# Substitutions in a nanobody against a DUF1488 protein

The target was a DUF1488 domain-containing protein from Pseudomonadota.

Target sequence: MISPGIDFDGARTYLAEAQCVLFTARRGERTLRCYVTRRTLAARFGVDADPGEPPSEHALRCYDTNRHHIEAAARSLIERHGAPRGALMIDIAGAYFAASDV

Starting nanobody (VHH), numbered sequentially along the chain: QVQLQESGGGLVQAGGSLRLSCAASGSTSRIALMDWDRQAPGKQRELVATITSEGKIDYADSVKGRFTISRDNAKNTVYLQMNSLKPEDTAVYYCNAFAPDSSGRLVTYWGQGTQVTVSS

All structures and effects here were computed, and none was measured.

## CDR3 and its neighbours

With M34V/P100L, the binder's predicted association with the target deteriorated. Binder position 34 made no lasting contact either way. In CDR3, Pro100 had grazed target Glu17, whereas Leu100 rested on target Ala18. Meanwhile binder Phe98 left target Leu15, and binder Glu54 came near the like-charged Glu17, which may have outweighed the new packing.

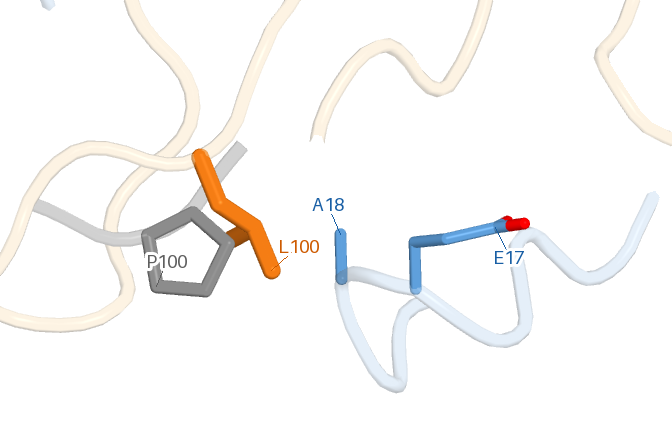
P100L beside target Glu17 and Ala18, with the old side chain gray, the new one orange and target residues blue. Throughout, dashed lines are the polar contacts of just the one model drawn; the text follows the consensus of the predictions, so the two can differ.

Should S29N/A32K/F98W be made, the prediction went, recognition of the target would deteriorate sharply. No reliable binding arrangement emerged. Binder Ser29 had skimmed target Glu17, while binder Ala32 and Phe98 had both leaned on target Leu15, the latter also reaching target Tyr35 and Met89. Added charge and bulk may have suited this largely nonpolar surface poorly.

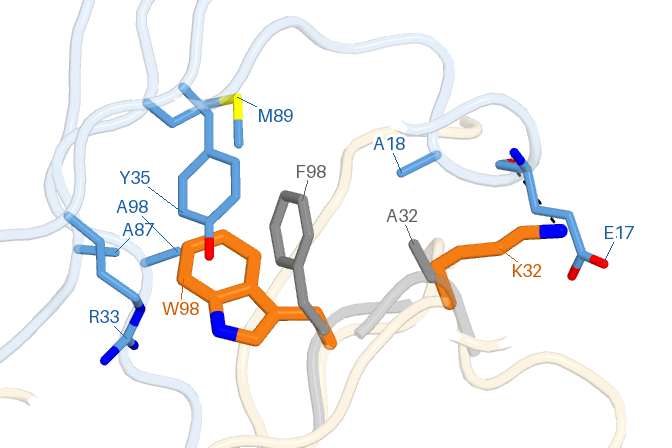
F98W and A32K, with target residues including Glu17, Ala18, Tyr35 and Met89.

What D58L/F98L did, basically, was boost predicted binding, and this mutant replaced the starting design as the incumbent. Of the phenylalanine's target partners, Leu98 kept only Tyr35. In CDR2, Asp58 had brushed target Arg33, and Leu58 brushed target Leu22 and Thr24 instead.

The binder also shifted. Its Asp37 gained a salt bridge to target Arg33 and its Thr108 a hydrogen bond to the backbone of target Val102, while its Leu106 left target Tyr35 and its Trp110 left target Gly86. This reseating may have mattered more than either leucine's own contacts.

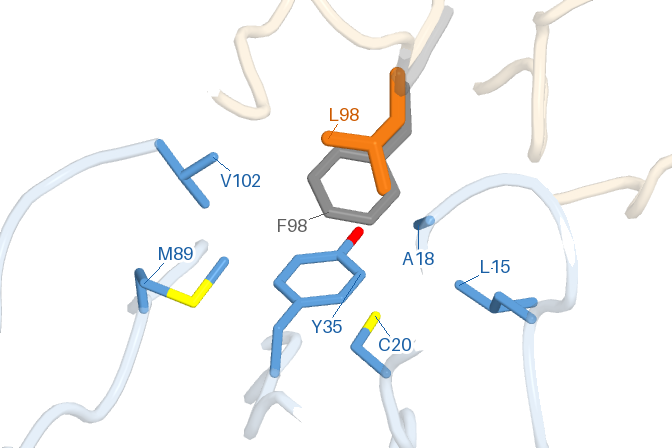
F98L, with target residues including Leu15, Tyr35 and Met89.

## CDR1 near target Glu17

With R30H, modelled association fell steeply. The binder's Arg30 had only just reached target Glu17, yet the histidine mutant could not be placed with confidence. Losing a positive charge near that glutamate may have contributed, but so faint a contact hardly explained the drop.

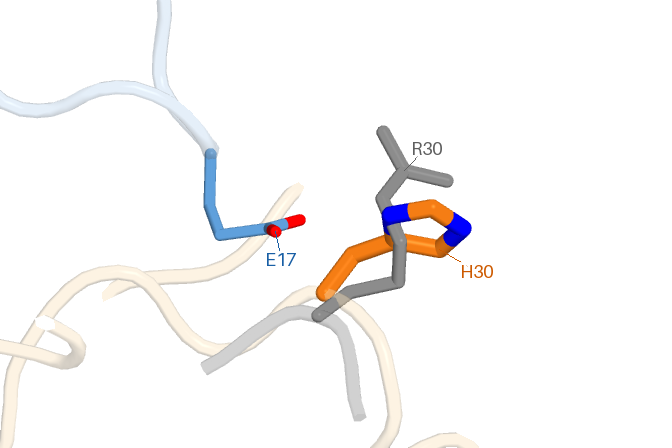
R30H beside target Glu17.

Were R30H/T50A/E54D made, recognition was expected to improve, and all three substitutions were carried forward. Binder His30 still grazed target Glu17, binder Ala50 gave up the threonine's marginal contact with target Arg33, and position 54 stayed without a steady partner.

The gains lay elsewhere: binder Leu33 settled against target Leu22 and Tyr35, and binder Gln44 hydrogen-bonded to the target's Arg30. Since R30H alone had fared badly, its effect apparently depended on one or both CDR2 changes, whose shorter side chains perhaps allowed a better seating.

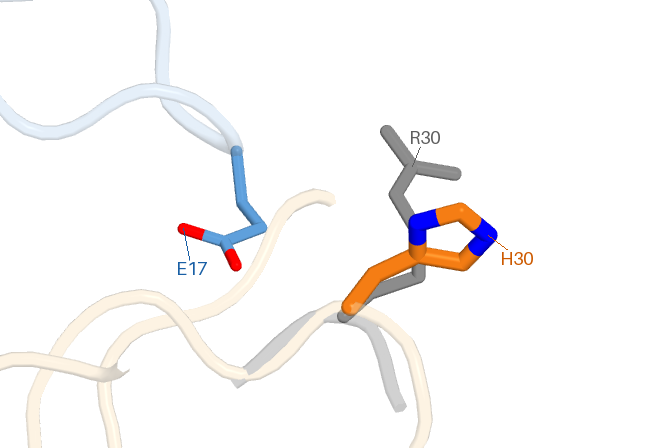
R30H in the triple mutant, with target Glu17.

## CDR1 and CDR2 over the target's strands

What L33F/K56D/L106R did was greatly reduce predicted binding, leaving no credible complex. In the incumbent, Leu33 had lain against target Leu22 and Tyr35, Leu106 against target Ala18 and Met89, and Lys56 lightly against target Thr13. Two hydrophobic contacts and a charge changed together, so this mutant could not apportion blame.

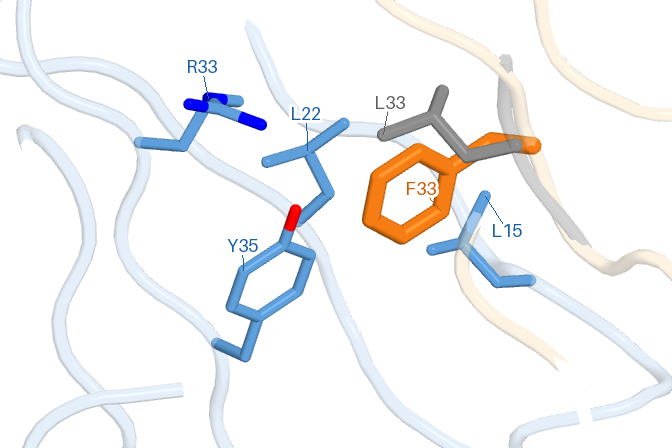
L33F from the triple mutant, laid onto the incumbent's pose, with target Leu15, Leu22, Arg33 and Tyr35.

With L33F alone, computed association deteriorated severely, and the binder found no dependable position. This substitution was therefore enough to do such damage. Phenylalanine is hydrophobic like leucine, so the likely problem was fitting a larger, rigid ring against target Leu22 and Tyr35.

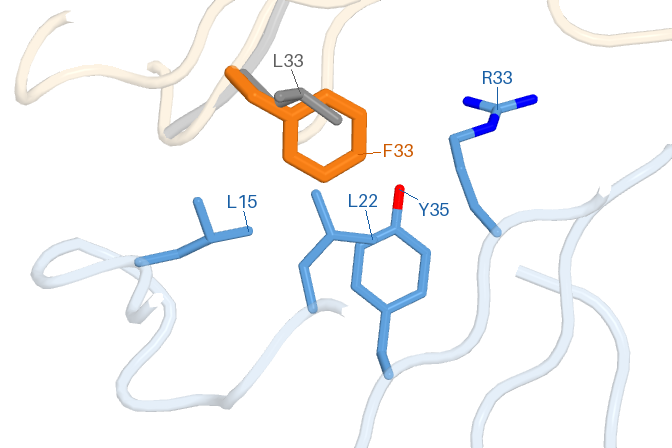
L33F alone, laid onto the incumbent's pose, with target Leu15, Leu22, Arg33 and Tyr35.

Should K56D/L58R be made, recognition was predicted to suffer badly. Binder Lys56 had only skimmed target Thr13, and binder Leu58 target Leu22 and Thr24, yet the mutant's placement was uncertain. Reversing one charge and adding another beside a nonpolar residue may have been costly, though these light contacts offered little explanation.

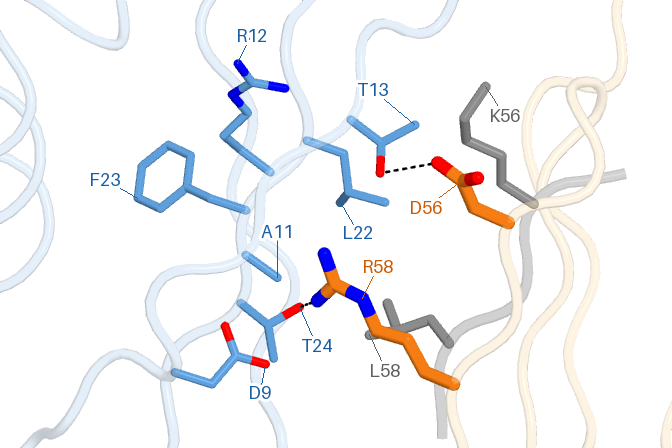
L58R and K56D, with target residues including Thr13, Leu22 and Thr24.

## Around target Leu15, Glu17 and Arg33

The effect of A32F/T108N was to cut modelled binding heavily, with no trustworthy pose remaining. Binder Ala32 had sat against target Leu15, while binder Thr108 by then only grazed target Val102. A ring may not have fitted where a methyl group had, but A32F was not tested alone.

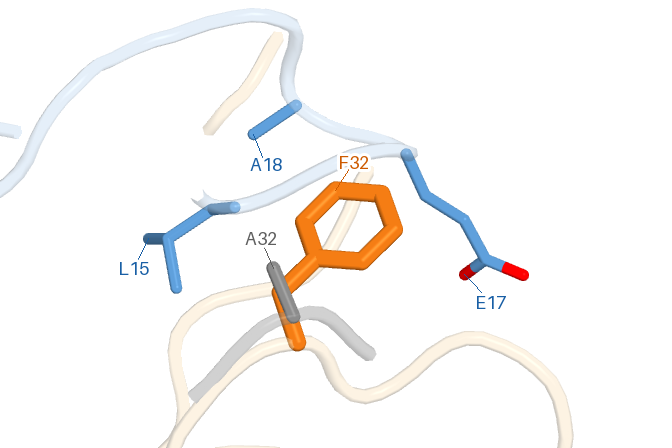
A32F with target Leu15, Glu17 and Ala18.

With A32T/S53D/K56E, predicted association became far weaker, and no convincing complex formed. Binder Ser53 had hydrogen-bonded to target Glu17, which an aspartate would probably repel. The mutant also put a branched, polar threonine by target Leu15 and reversed the charge near target Thr13, and either could have added to the loss.

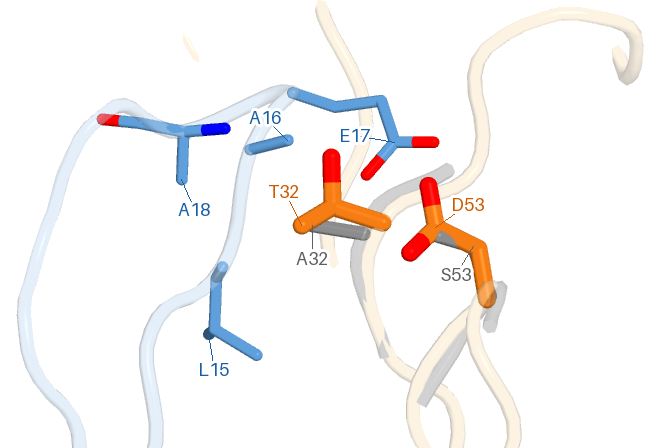
A32T and S53D, laid onto the incumbent's pose, with target Leu15, Ala16, Glu17 and Ala18.

Were D35N made, recognition was computed to improve, so this mutant became the incumbent. Binder Asp35 had formed a salt bridge with target Arg33, and Asn35 made a hydrogen bond to it instead. A backbone hydrogen bond between binder Leu47 and target Thr31 was lost. With binder Asp37 already paired to that arginine, a neutral amide plausibly kept a polar contact without the cost of burying a second acid.

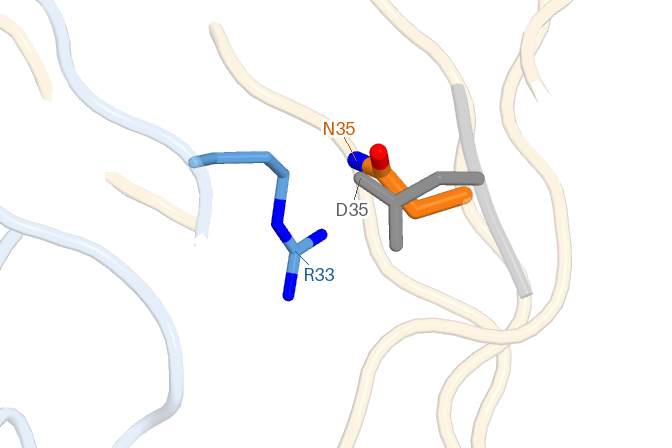
D35N beside target Arg33.

What A32G/S53L did was lower predicted binding drastically, leaving the pose unresolved. Glycine removed the methyl group that had met target Leu15, and leucine removed the hydroxyl that had bonded to target Glu17. Either loss could have been responsible.

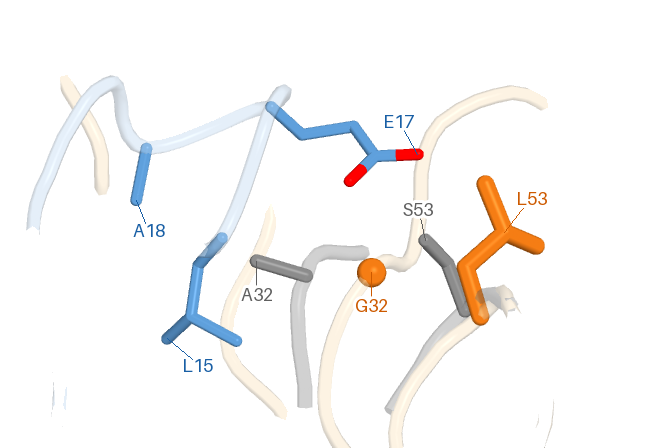
A32G and S53L, laid onto the incumbent's pose, with target Leu15, Glu17 and Ala18.

With N35D/V107L/T108D, modelled association deteriorated. Binder Asp35 and Asp108 both formed salt bridges with target Arg33, the former also pressing against it and the latter against target Val102. Binder Leu107 grazed Val102 as the valine had, and binder Leu47 regained its backbone bond to target Thr31. More contacts thus did not mean a better design, perhaps because too many acids crowded one arginine, which would agree with D35N.

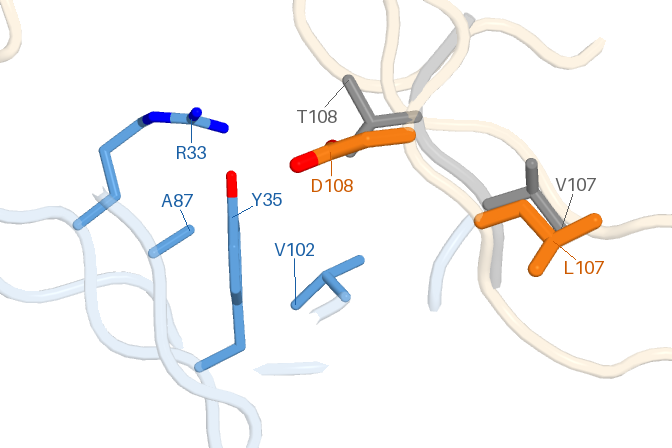
T108D and V107L, with target Arg33, Tyr35, Ala87 and Val102.

Should A32F/S53R be made, recognition was expected to worsen greatly. The binder could not be docked reliably. Arginine might in principle have paired with target Glu17, but both new side chains were far larger than the alanine and serine that had met target Leu15 and Glu17, so crowding seemed likely.

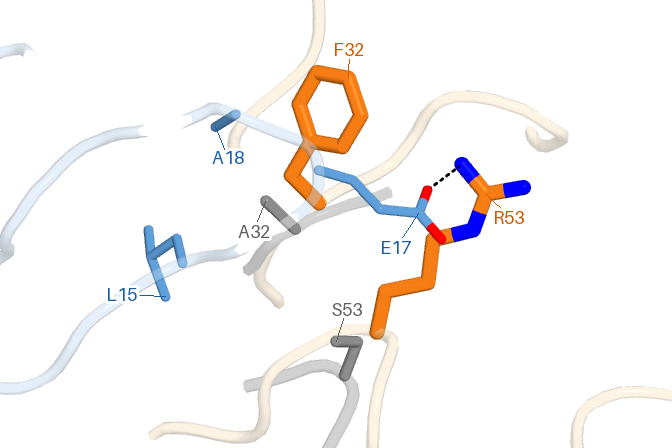
A32F and S53R, with target Leu15, Glu17 and Ala18.

## The CDRs around target Tyr35 and the nearby helix

What L33Y did, in the prediction, was reduce binding sharply. Leucine's fit against target Leu22 and Tyr35 gave way to no well-defined complex. Tyrosine fared like phenylalanine, strengthening the inference that this spot could not accommodate an aromatic ring.

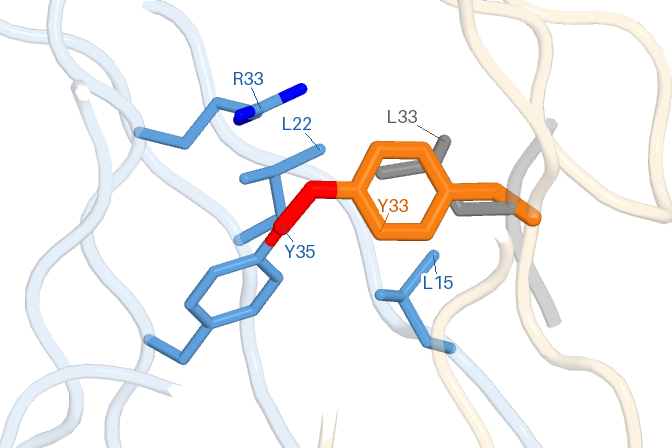
L33Y with target Leu15, Leu22, Arg33 and Tyr35.

With L33F/T52N/N96Q, computed association was far poorer, and the binder adopted a different pose. Its position 33 moved from target Leu22 and Tyr35 to target Thr37 and Asp91, and its position 52 from target Leu15 to target Tyr96. Binder Gln96 hydrogen-bonded to target Arg39, whereas the asparagine had brushed target Arg33. The new contacts apparently did not make up for the old ones.

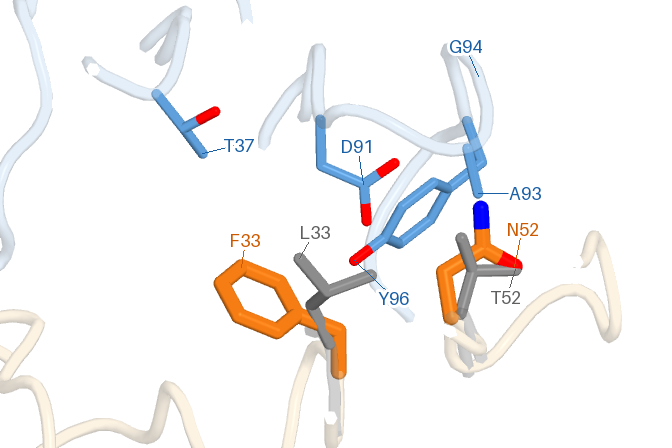
L33F and T52N, with the old binder laid onto the new pose and target residues including Thr37, Asp91 and Tyr96.

Were N35K/S53E/K56N made, predicted recognition would drop steeply. No pose could be trusted. Binder Asn35 and Ser53 had hydrogen-bonded to target Arg33 and Glu17 respectively, and each replacement carried its partner's own charge, suggesting repulsion at both sites. The share due to K56N, near target Thr13, was unclear.

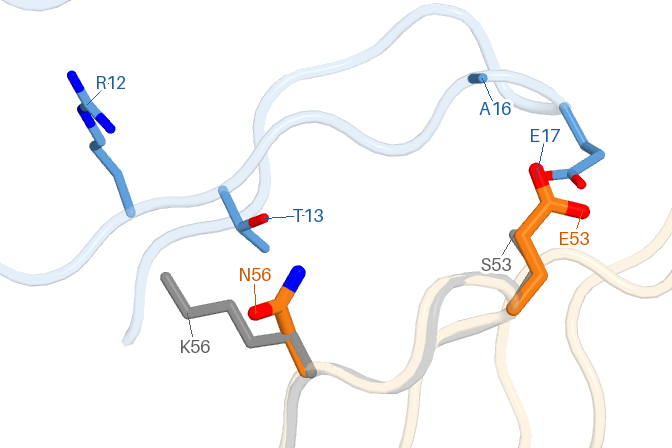
K56N and S53E, laid onto the incumbent's pose, with target Arg12, Thr13, Ala16 and Glu17.

What L106F did, basically, was leave predicted binding about as it was, and the incumbent stayed. Binder Leu106 had rested on target Ala18 and Met89, while the phenylalanine lay on target Glu17 and Ala18. Binder Asn35 gained packing against target Arg33, and binder Leu47 recovered its backbone bond to target Thr31. Gains and losses seemed to cancel.

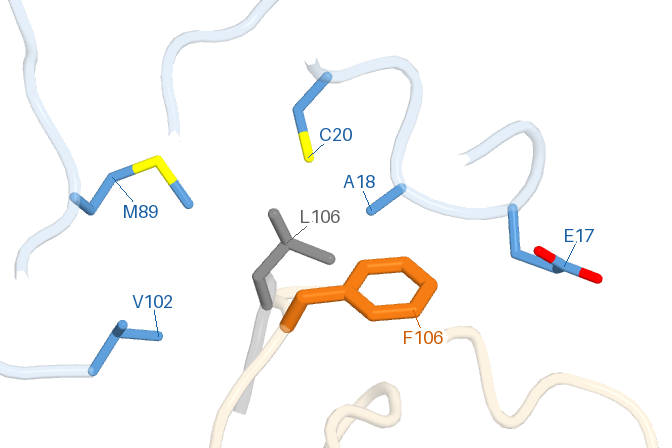
L106F, with target residues including Glu17, Ala18 and Met89.

## The whole interface

The best design carried R30H/D35N/T50A/E54D/D58L/F98L. It was predicted to bind far better than the start, with a confidently modelled interface.

Final sequence: QVQLQESGGGLVQAGGSLRLSCAASGSTSHIALMNWDRQAPGKQRELVAAITSDGKILYADSVKGRFTISRDNAKNTVYLQMNSLKPEDTAVYYCNALAPDSSGRLVTYWGQGTQVTVSS

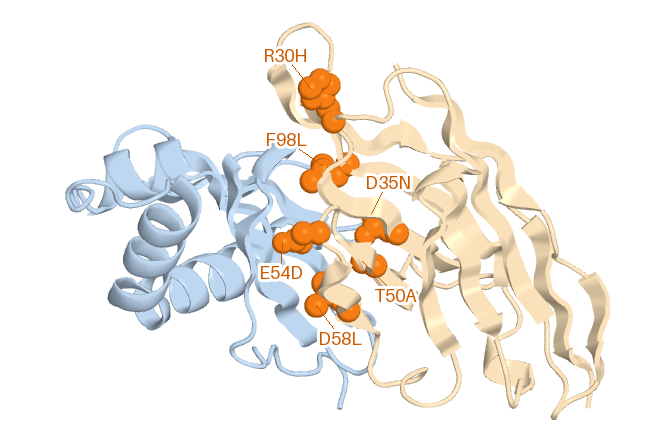
The final complex, with the target pale blue, the binder pale orange and side chains that differ from the start as orange spheres.

The predictions favored modestly sized side chains over the target's strands: binder Ala32 and Thr52 on target Leu15, binder Leu33 on target Leu22 and Tyr35, and binder Leu98 on that same tyrosine. Binder Leu106 covered target Ala18 and Met89, and that position also tolerated phenylalanine.

For polar contacts, they favored neutral hydrogen-bonding residues in the CDRs, with Ser53 for target Glu17 and Asn35 for target Arg33. The binder's framework supplied salt bridges, from Asp37 to target Arg33 and from Asp61 to target Arg26. Its Gln44 and the backbone of its Arg45 bonded to target Arg30, and its Leu47 lay against target Thr31 and Arg33.

The clearest things to avoid, judging from single substitutions, were an aromatic ring at binder position 33 and an acid at 35. Evidence from combined substitutions also argued for keeping the binder's Ala32, Ser53 and Lys56, and against facing target Glu17 or Arg33 with a like charge.